The target is an MmcQ/YjbR family DNA-binding protein from Opitutaceae, or possibly one domain of it. Its site is a patch of strands and loops, edged by a short helix, where hydrophobic side chains lie among lysines and arginines.

Target sequence: MAATLTLVRRLALALPEVTERLCHGTPTFYVRKKLMLRMWEDGETLVCKLPMELRDTLIDEAPDVFSTTDHYRDYPTVLINLNAVSPSVLATRITAAWREVAPAKLVAQHPTLST

Starting design, a 69-residue minibinder: SESEEELEDRLLEKIKEKNYKILMKKMNEKLKETGDEEEKERIERYYYNKIIDAEFVYDEEVKKELEKQ

Modelled complex:
Amino acid sequence: MAATLTLVRRLALALPEVTERLCHGTPTFYVRKKLMLRMWEDGETLVCKLPMELRDTLIDEAPDVFSTTDHYRDYPTVLINLNAVSPSVLATRITAAWREVAPAKLVAQHPTLST
Amino acid sequence: SESEEELEDRLLEKIKEKNYKILMKKMNEKLKETGDEEEKERIERYYYNKIIDAEFVYDEEVKKELEKQ
Repeated sequence: MAATLTLVRRLALALPEVTERLCHGTPTFYVRKKLMLRMWEDGETLVCKLPMELRDTLIDEAPDVFSTTDHYRDYPTVLINLNAVSPSVLATRITAAWREVAPAKLVAQHPTLST
Repeated sequence: SESEEELEDRLLEKIKEKNYKILMKKMNEKLKETGDEEEKERIERYYYNKIIDAEFVYDEEVKKELEKQ
């Protein structure tokens, strides 16, 4: 089952203090002014923050779902194909992005969101 | 006195503003090099995407700056 922007919004906005903005025509998601997710204009690709050292592992394990480009080479991100990703994997990646960028005190207030 | 969170937010805003100005200056220099409207639109899209995507790294840059204290 393919994921949609509606699912991305539901998963992201359920996380503490996540907000959505429209940046140059594309939905973007922040926690306390720190960028965690960005949609491409095609509505099918989600740019998702993660530690750069994890990116190659995800791409190797699921190249239909995870990718990158030369543009994103030096950014701590992975591209997620919403047409291929399962809802459970998408939820895991979005929650991890929140944990990566949210203030440590906020993350500590929500320990059950860590897995 | 300024809280740690307020300091982090202020540093984040300064880094965003600095990099925005750098990227806008580079874009404007490239725009002066062409009169072709399709090329100008490509240049603008390229730099606005760089401006937005640069925000993925600013939290890490703020953390590094704070650790120098």

All structures and effects described here come from computation, with no experimental measurement.

The binder's second helix lies across the site. Its Phe56 sits among the target's Leu35, Met36, Leu37, Arg38, Val47, Lys49 and Thr77, and its Asp53 forms a salt bridge with Arg38. The first helix meets the target loop bearing Arg32 and Lys33. All mutations are in the binder, and each trial is made on the running best and compared with it.

Trial 1 combines Y48L and D59F and is predicted to weaken binding. In the second helix, Leu48 rests against the target's His24 as tyrosine did. In the following loop, Phe59 keeps contact with the target's Lys34 but cannot form a salt bridge with Lys49, which pairs with the binder's Glu60 instead. Either mutation could be responsible.

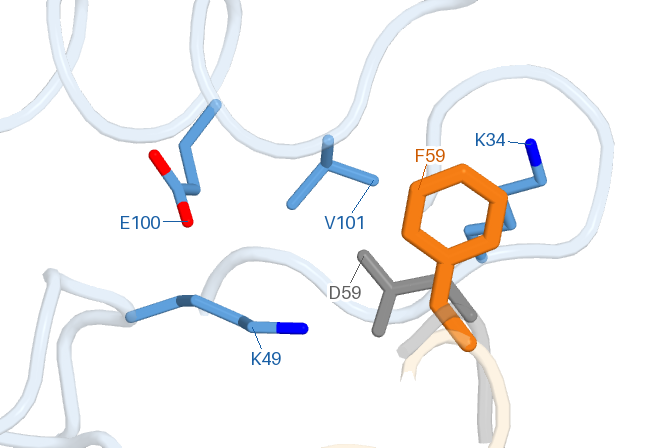
D59F beside the target's Lys34 and Lys49, with the old side chain gray, the new one orange and target residues blue. These views use one predicted model apiece and draw its polar contacts as dashes; the description keeps to bonds found in a majority of the models.

Trial 2, N49D with D59P, comes out ahead in the prediction and becomes the running best. In the second helix, Asp49 turns a hydrogen bond with the target's Arg38 into a salt bridge, a plausible source of the gain. Pro59 has no lasting target contact, so the old bridge to Lys49 appears dispensable. Proline may also stiffen the loop.

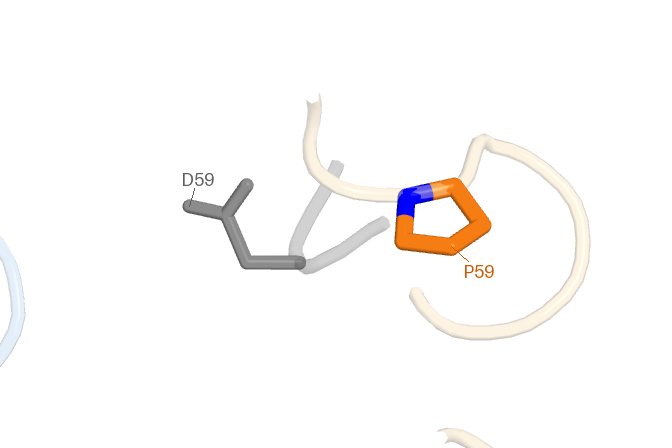
D59P, with the old binder laid onto the new pose and no target residue near enough to draw.

Trial 3 introduces Y20E and A54K, and the variant is expected to be a much weaker binder. It cannot be placed reliably on the target. Tyr20 in the first helix only grazed the target's His24, and Ala54 in the second only brushed Tyr75, so lost contacts explain little.

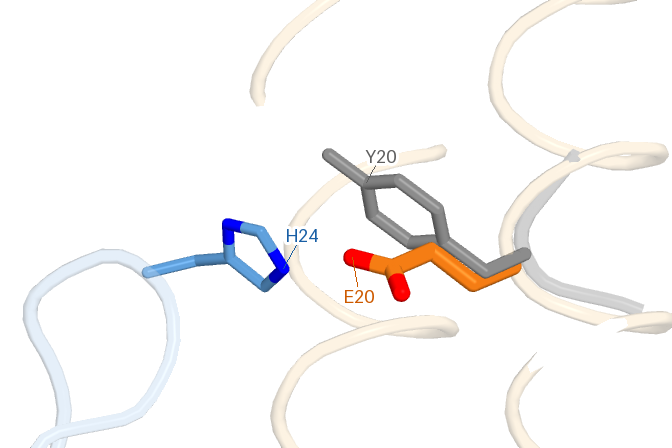
Y20E near the target's His24, with the variant laid onto the earlier pose.

In trial 4, R45P and I52F are predicted to weaken binding greatly, leaving the binding mode uncertain. Arg45 bonded to the target's Glu41 and the backbone of His24, while Ile52 fitted against Cys23, His24 and Arg38. Proline may disrupt the second helix, and phenylalanine may be too bulky.

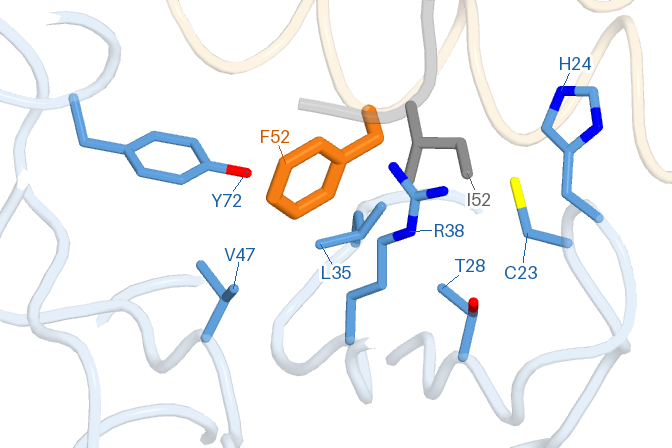
I52F among the target's Cys23, His24, Leu35 and Arg38.

Trial 5 makes E5W and K16Y, comes out about level in the prediction and is not kept. Trp5 gives up a salt bridge with the target's Arg32 but lies against Arg32, Pro103, Lys105 and Leu106. Tyr16 loses lysine's hydrogen bond to the target's Lys33 backbone. New packing may offset the lost polar bonds along the first helix.

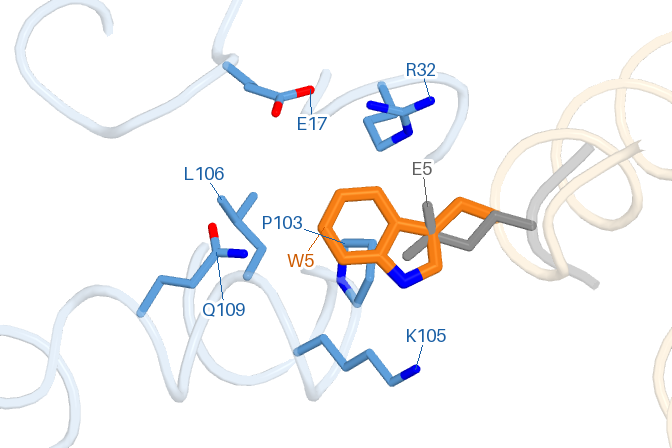
E5W beside the target's Arg32, Pro103, Lys105 and Leu106.

With L12M and Y20K, trial 6 falls far behind in the prediction. Leu12 in the first helix leaned on the target's Lys33 and Lys34, whereas neither new residue holds a contact. Branched leucine may suit those lysines' hydrocarbon stems better than flexible methionine. Both replacements of Tyr20 accompany large drops, so its ring could matter too.

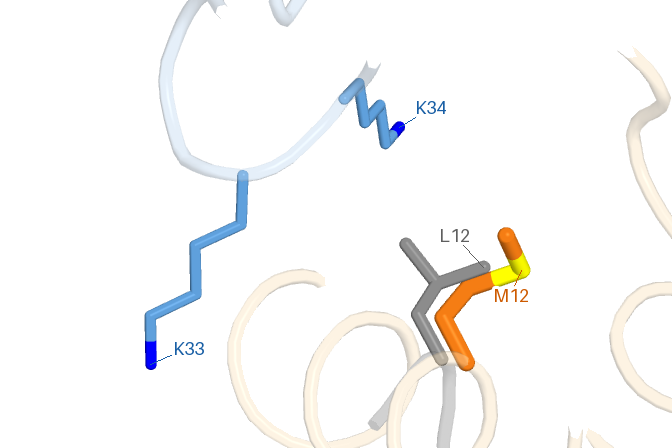
L12M next to the target's Lys33 and Lys34.

Trial 7 pairs Y48W with E55I and is expected to give a far weaker binder. No dependable pose emerges. Glu55 in the second helix hydrogen-bonded to the target's Tyr30 and lay against Leu35. Isoleucine cannot make that bond, and tryptophan may fit poorly beside His24.

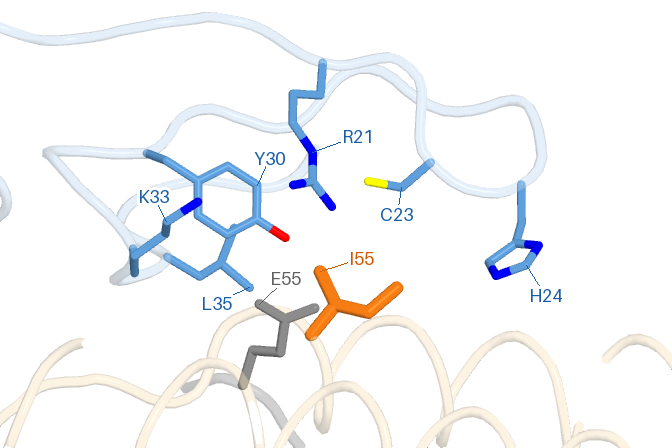
E55I near the target's Tyr30 and Leu35, with the variant laid onto the earlier pose.

E13Y and Y48L, in trial 8, are predicted to weaken binding sharply. The complex is too uncertain to read new contacts from. Tyrosine removes the charge with which Glu13, in the first helix, paired with the target's Lys33, and leucine removes the ring that lay on His24.

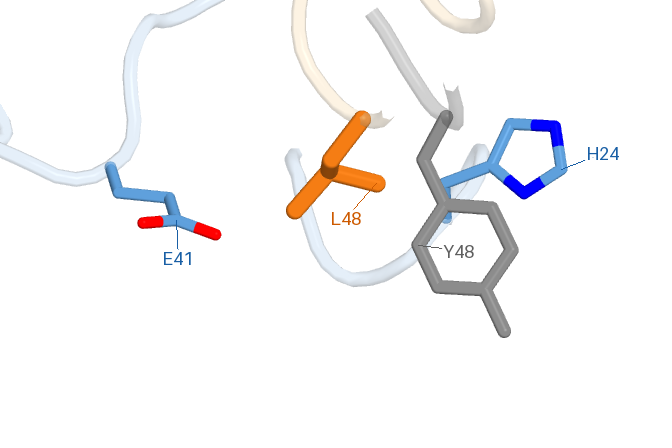
Y48L with the target's His24 and Glu41.

Trial 9, carrying E13T and I51Y, comes out behind in the prediction. Thr13 loses the target's Lys33, although the binder's Asp9 picks up a salt bridge with it. In the second helix, Tyr51 lacks isoleucine's light touch on the target's His24, and neighboring Ile52 also loses its contact there. Either region could account for the decline.

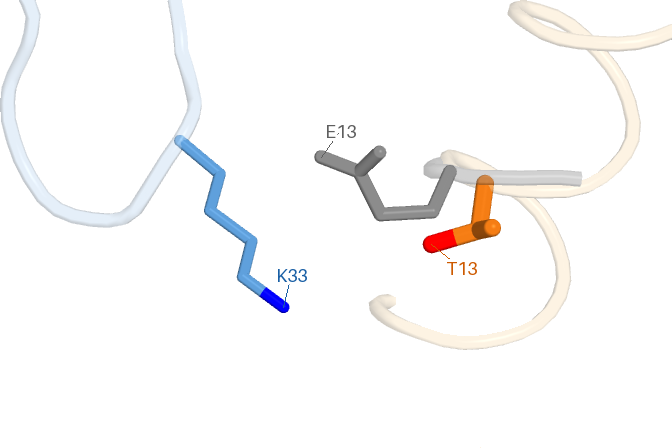
E13T beside the target's Lys33.

Trial 10 makes Y48E and E55P, for what is expected to be a much weaker binder. Glu48 no longer holds the target's His24, and Pro55 keeps Leu35 but loses Tyr30. The binder's bonds from Lys16 to Lys33, Arg45 to Glu41 and Asp49 to Arg38 also vanish, suggesting a wider shift, perhaps because proline distorts the helix.

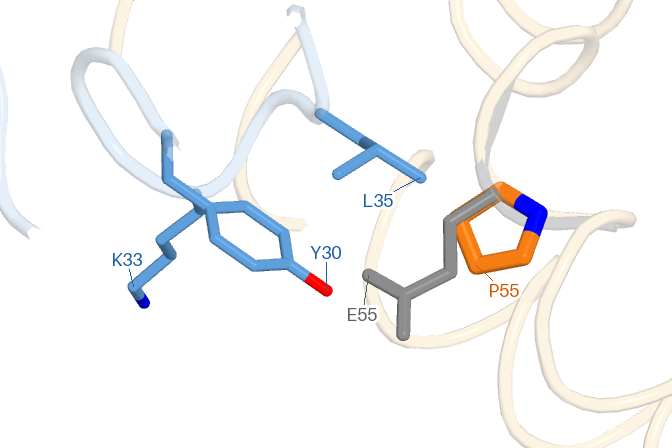
E55P with the target's Tyr30, Lys33 and Leu35.

In trial 11, E13K with Y48L lands far behind in the prediction. Leu48 still meets the target's His24, but Lys13 loses Lys33, which pairs with the binder's Asp9. The binder's Glu5 and Lys16 lose their bonds to the same loop, and Lys16 lies near the target's Arg21. Added positive charge probably suits this basic edge poorly, though Y48L may contribute.

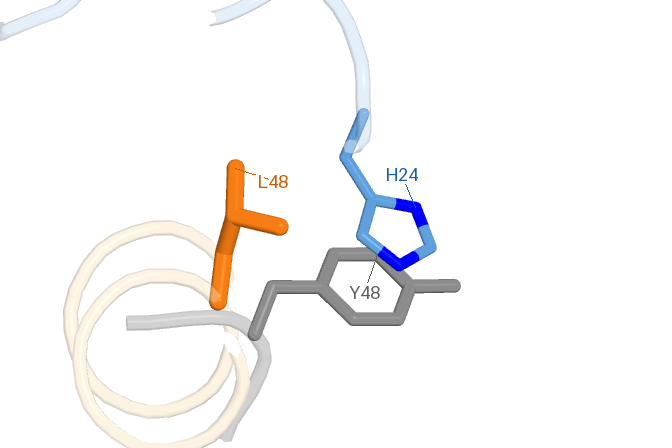
Y48L against the target's His24.

The mutations of trial 12, D9M and F56I, are predicted to weaken binding severely. The binder's position becomes unclear. Methionine cannot reproduce the salt bridge from Asp9, in the first helix, to the target's Arg32. Isoleucine probably underfills the space that Phe56 occupied among Leu35, Met36 and Val47.

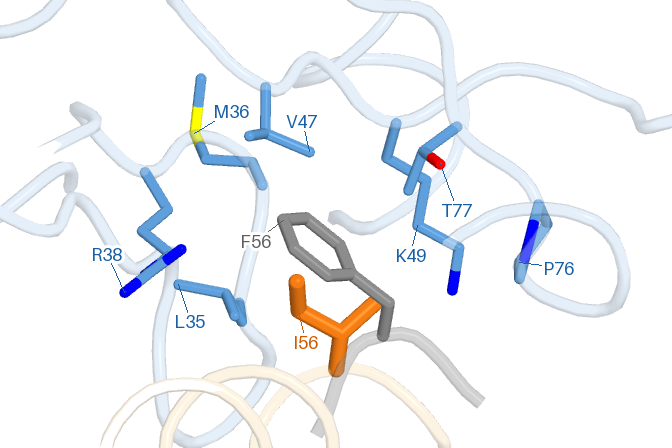
F56I among the target's Leu35, Met36, Val47 and Lys49, with the variant laid onto the earlier pose.

Trial 13 combines D9A and R45D and comes out far behind in the prediction, without a trustworthy pose. Alanine removes a partner for the target's Arg32. Aspartate replaces an arginine that lay near the like-charged Arg38, but any relief may be outweighed by losing the bonds to the target's Glu41 and His24 backbone.

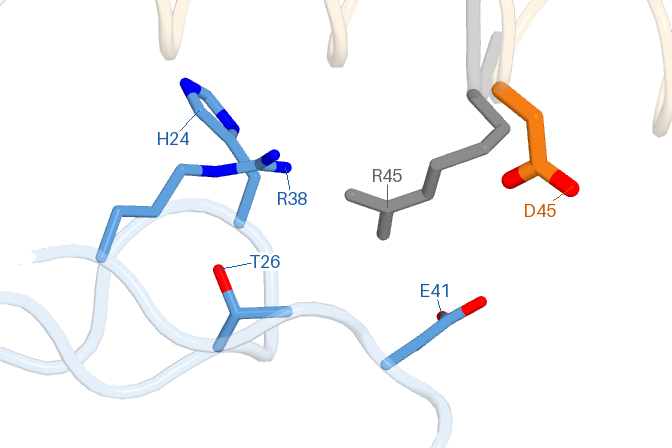
R45D near the target's His24, Arg38 and Glu41, with the variant laid onto the earlier pose.

Trial 14, E55Q with E67A, is expected to yield a far weaker binder. Yet Gln55 keeps glutamate's contacts with the target's Tyr30 and Leu35, and position 67 in the third helix has no regular target contact before or after. The contacts do not explain the drop. Both mutations remove negative charge, which may matter against a basic site.

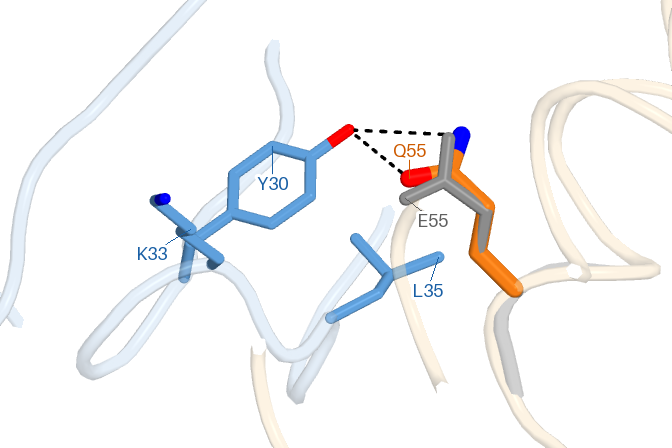
E55Q beside the target's Tyr30, Lys33 and Leu35.

For trial 15, E5Q and E55K are predicted to weaken binding greatly, and the pose is unresolved. Gln5 lacks the charge that paired with the target's Arg32, while Lys55 reverses the charge beside Tyr30. Trial 5 tolerated losing Glu5, which casts more suspicion on position 55, although tryptophan added packing there.

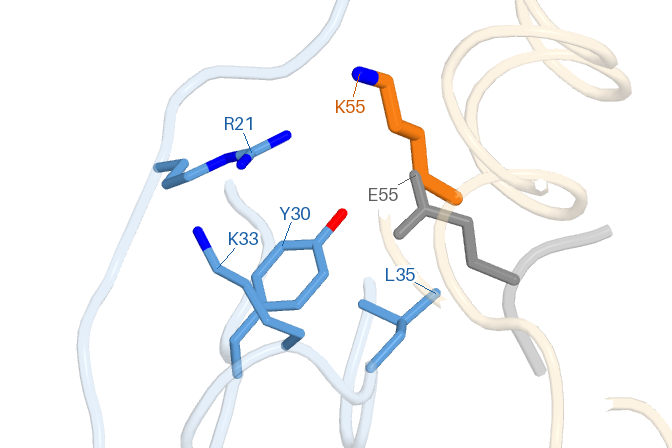
E55K near the target's Arg21, Tyr30 and Lys33, with the variant laid onto the earlier pose.

Trial 16 joins E55Q to Y58I and finishes far behind in the prediction. No reliable complex is found. Tyr58, in the loop, had only skimmed the target's Lys34. A large drop with E55Q alongside a different partner suggests that glutamate's charge matters beyond its hydrogen bond to Tyr30.

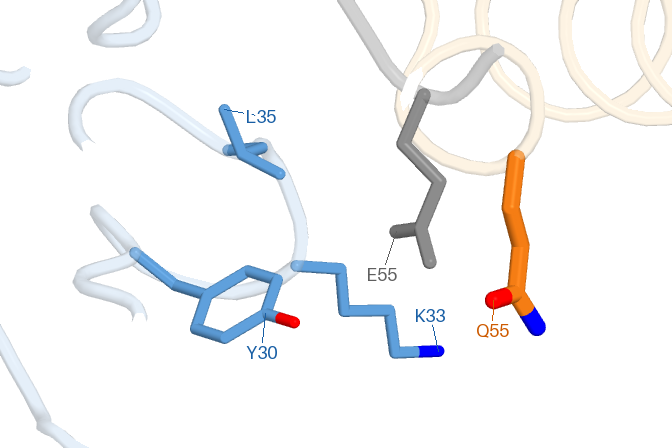
E55Q with the target's Tyr30, Lys33 and Leu35.

With D49W and E55K, the trial 17 variant is expected to be a much weaker binder. Its placement is again uncertain. Tryptophan puts a bulky neutral ring where Asp49 paired with the target's Arg38, and lysine replaces the glutamate at Tyr30. Both may spoil the charge match.

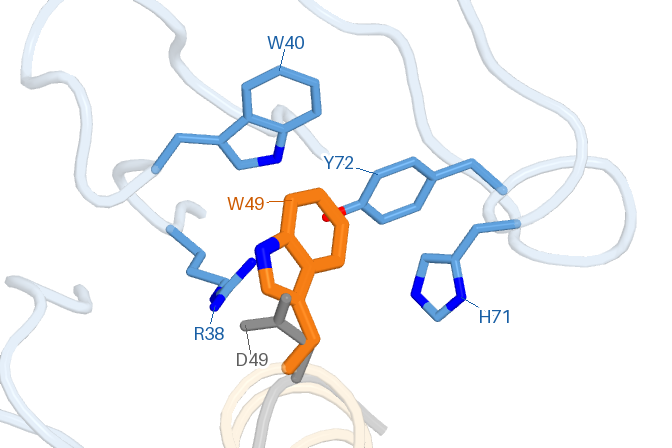
D49W near the target's Arg38, Trp40, His71 and Tyr72, with the variant laid onto the earlier pose.

Trial 18 makes E13D and K32A, is predicted to strengthen binding and becomes the running best. Asp13 keeps both the packing and the salt bridge with the target's Lys33. Binder position 32, in the first helix, stays out of steady contact. The gain has no clear explanation in these contacts, though a shorter acid or a more negative binder might help.

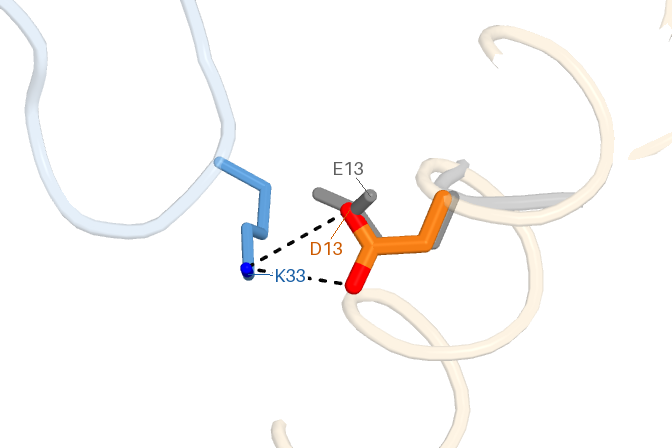
E13D beside the target's Lys33.

The best design overall is that of trial 18, carrying N49D, D59P, E13D and K32A. It is expected to be a stronger binder than the starting design, and its interface is modelled with confidence.

Final sequence: SESEEELEDRLLDKIKEKNYKILMKKMNEKLAETGDEEEKERIERYYYDKIIDAEFVYPEEVKKELEKQ

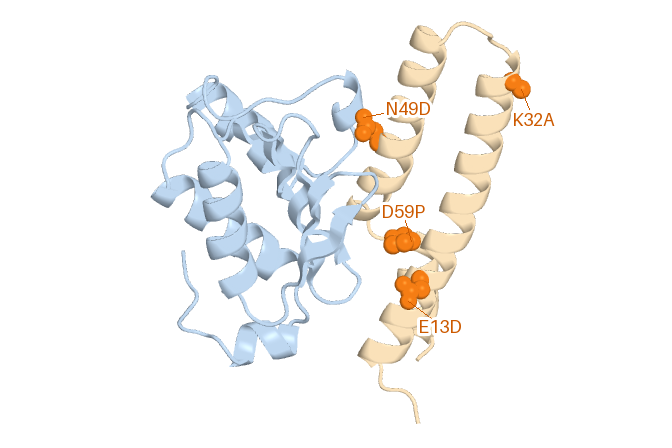
The whole final complex, with the target pale blue, the binder pale orange and side chains that differ from the start as orange spheres.

Because mutations came in pairs, the preferences at single positions are inferences. The predictions favor a hydrophobic center on the second helix: an aromatic ring at 56 against the target's Leu35, Met36 and Val47, isoleucine at 52 by Cys23, and tyrosine at 48 on His24. Around it they favor aspartate at 49 for the target's Arg38, glutamate at 55 for Tyr30, and arginine at 45, which can reach Glu41. The binder's Asp53, never mutated, bonds to the target's Arg38, His71 and Tyr72.

On the first helix, the predictions favor acids at 9 and 13 for the target's Arg32 and Lys33, with leucine at 12 against Lys33 and tyrosine retained at 20. Positions 5 and 16 appear more flexible, and the loop accepts proline at 59. They disfavor proline within the second helix, a smaller side chain at 56, and neutral or positive replacements for the acids at 9, 13 and 55.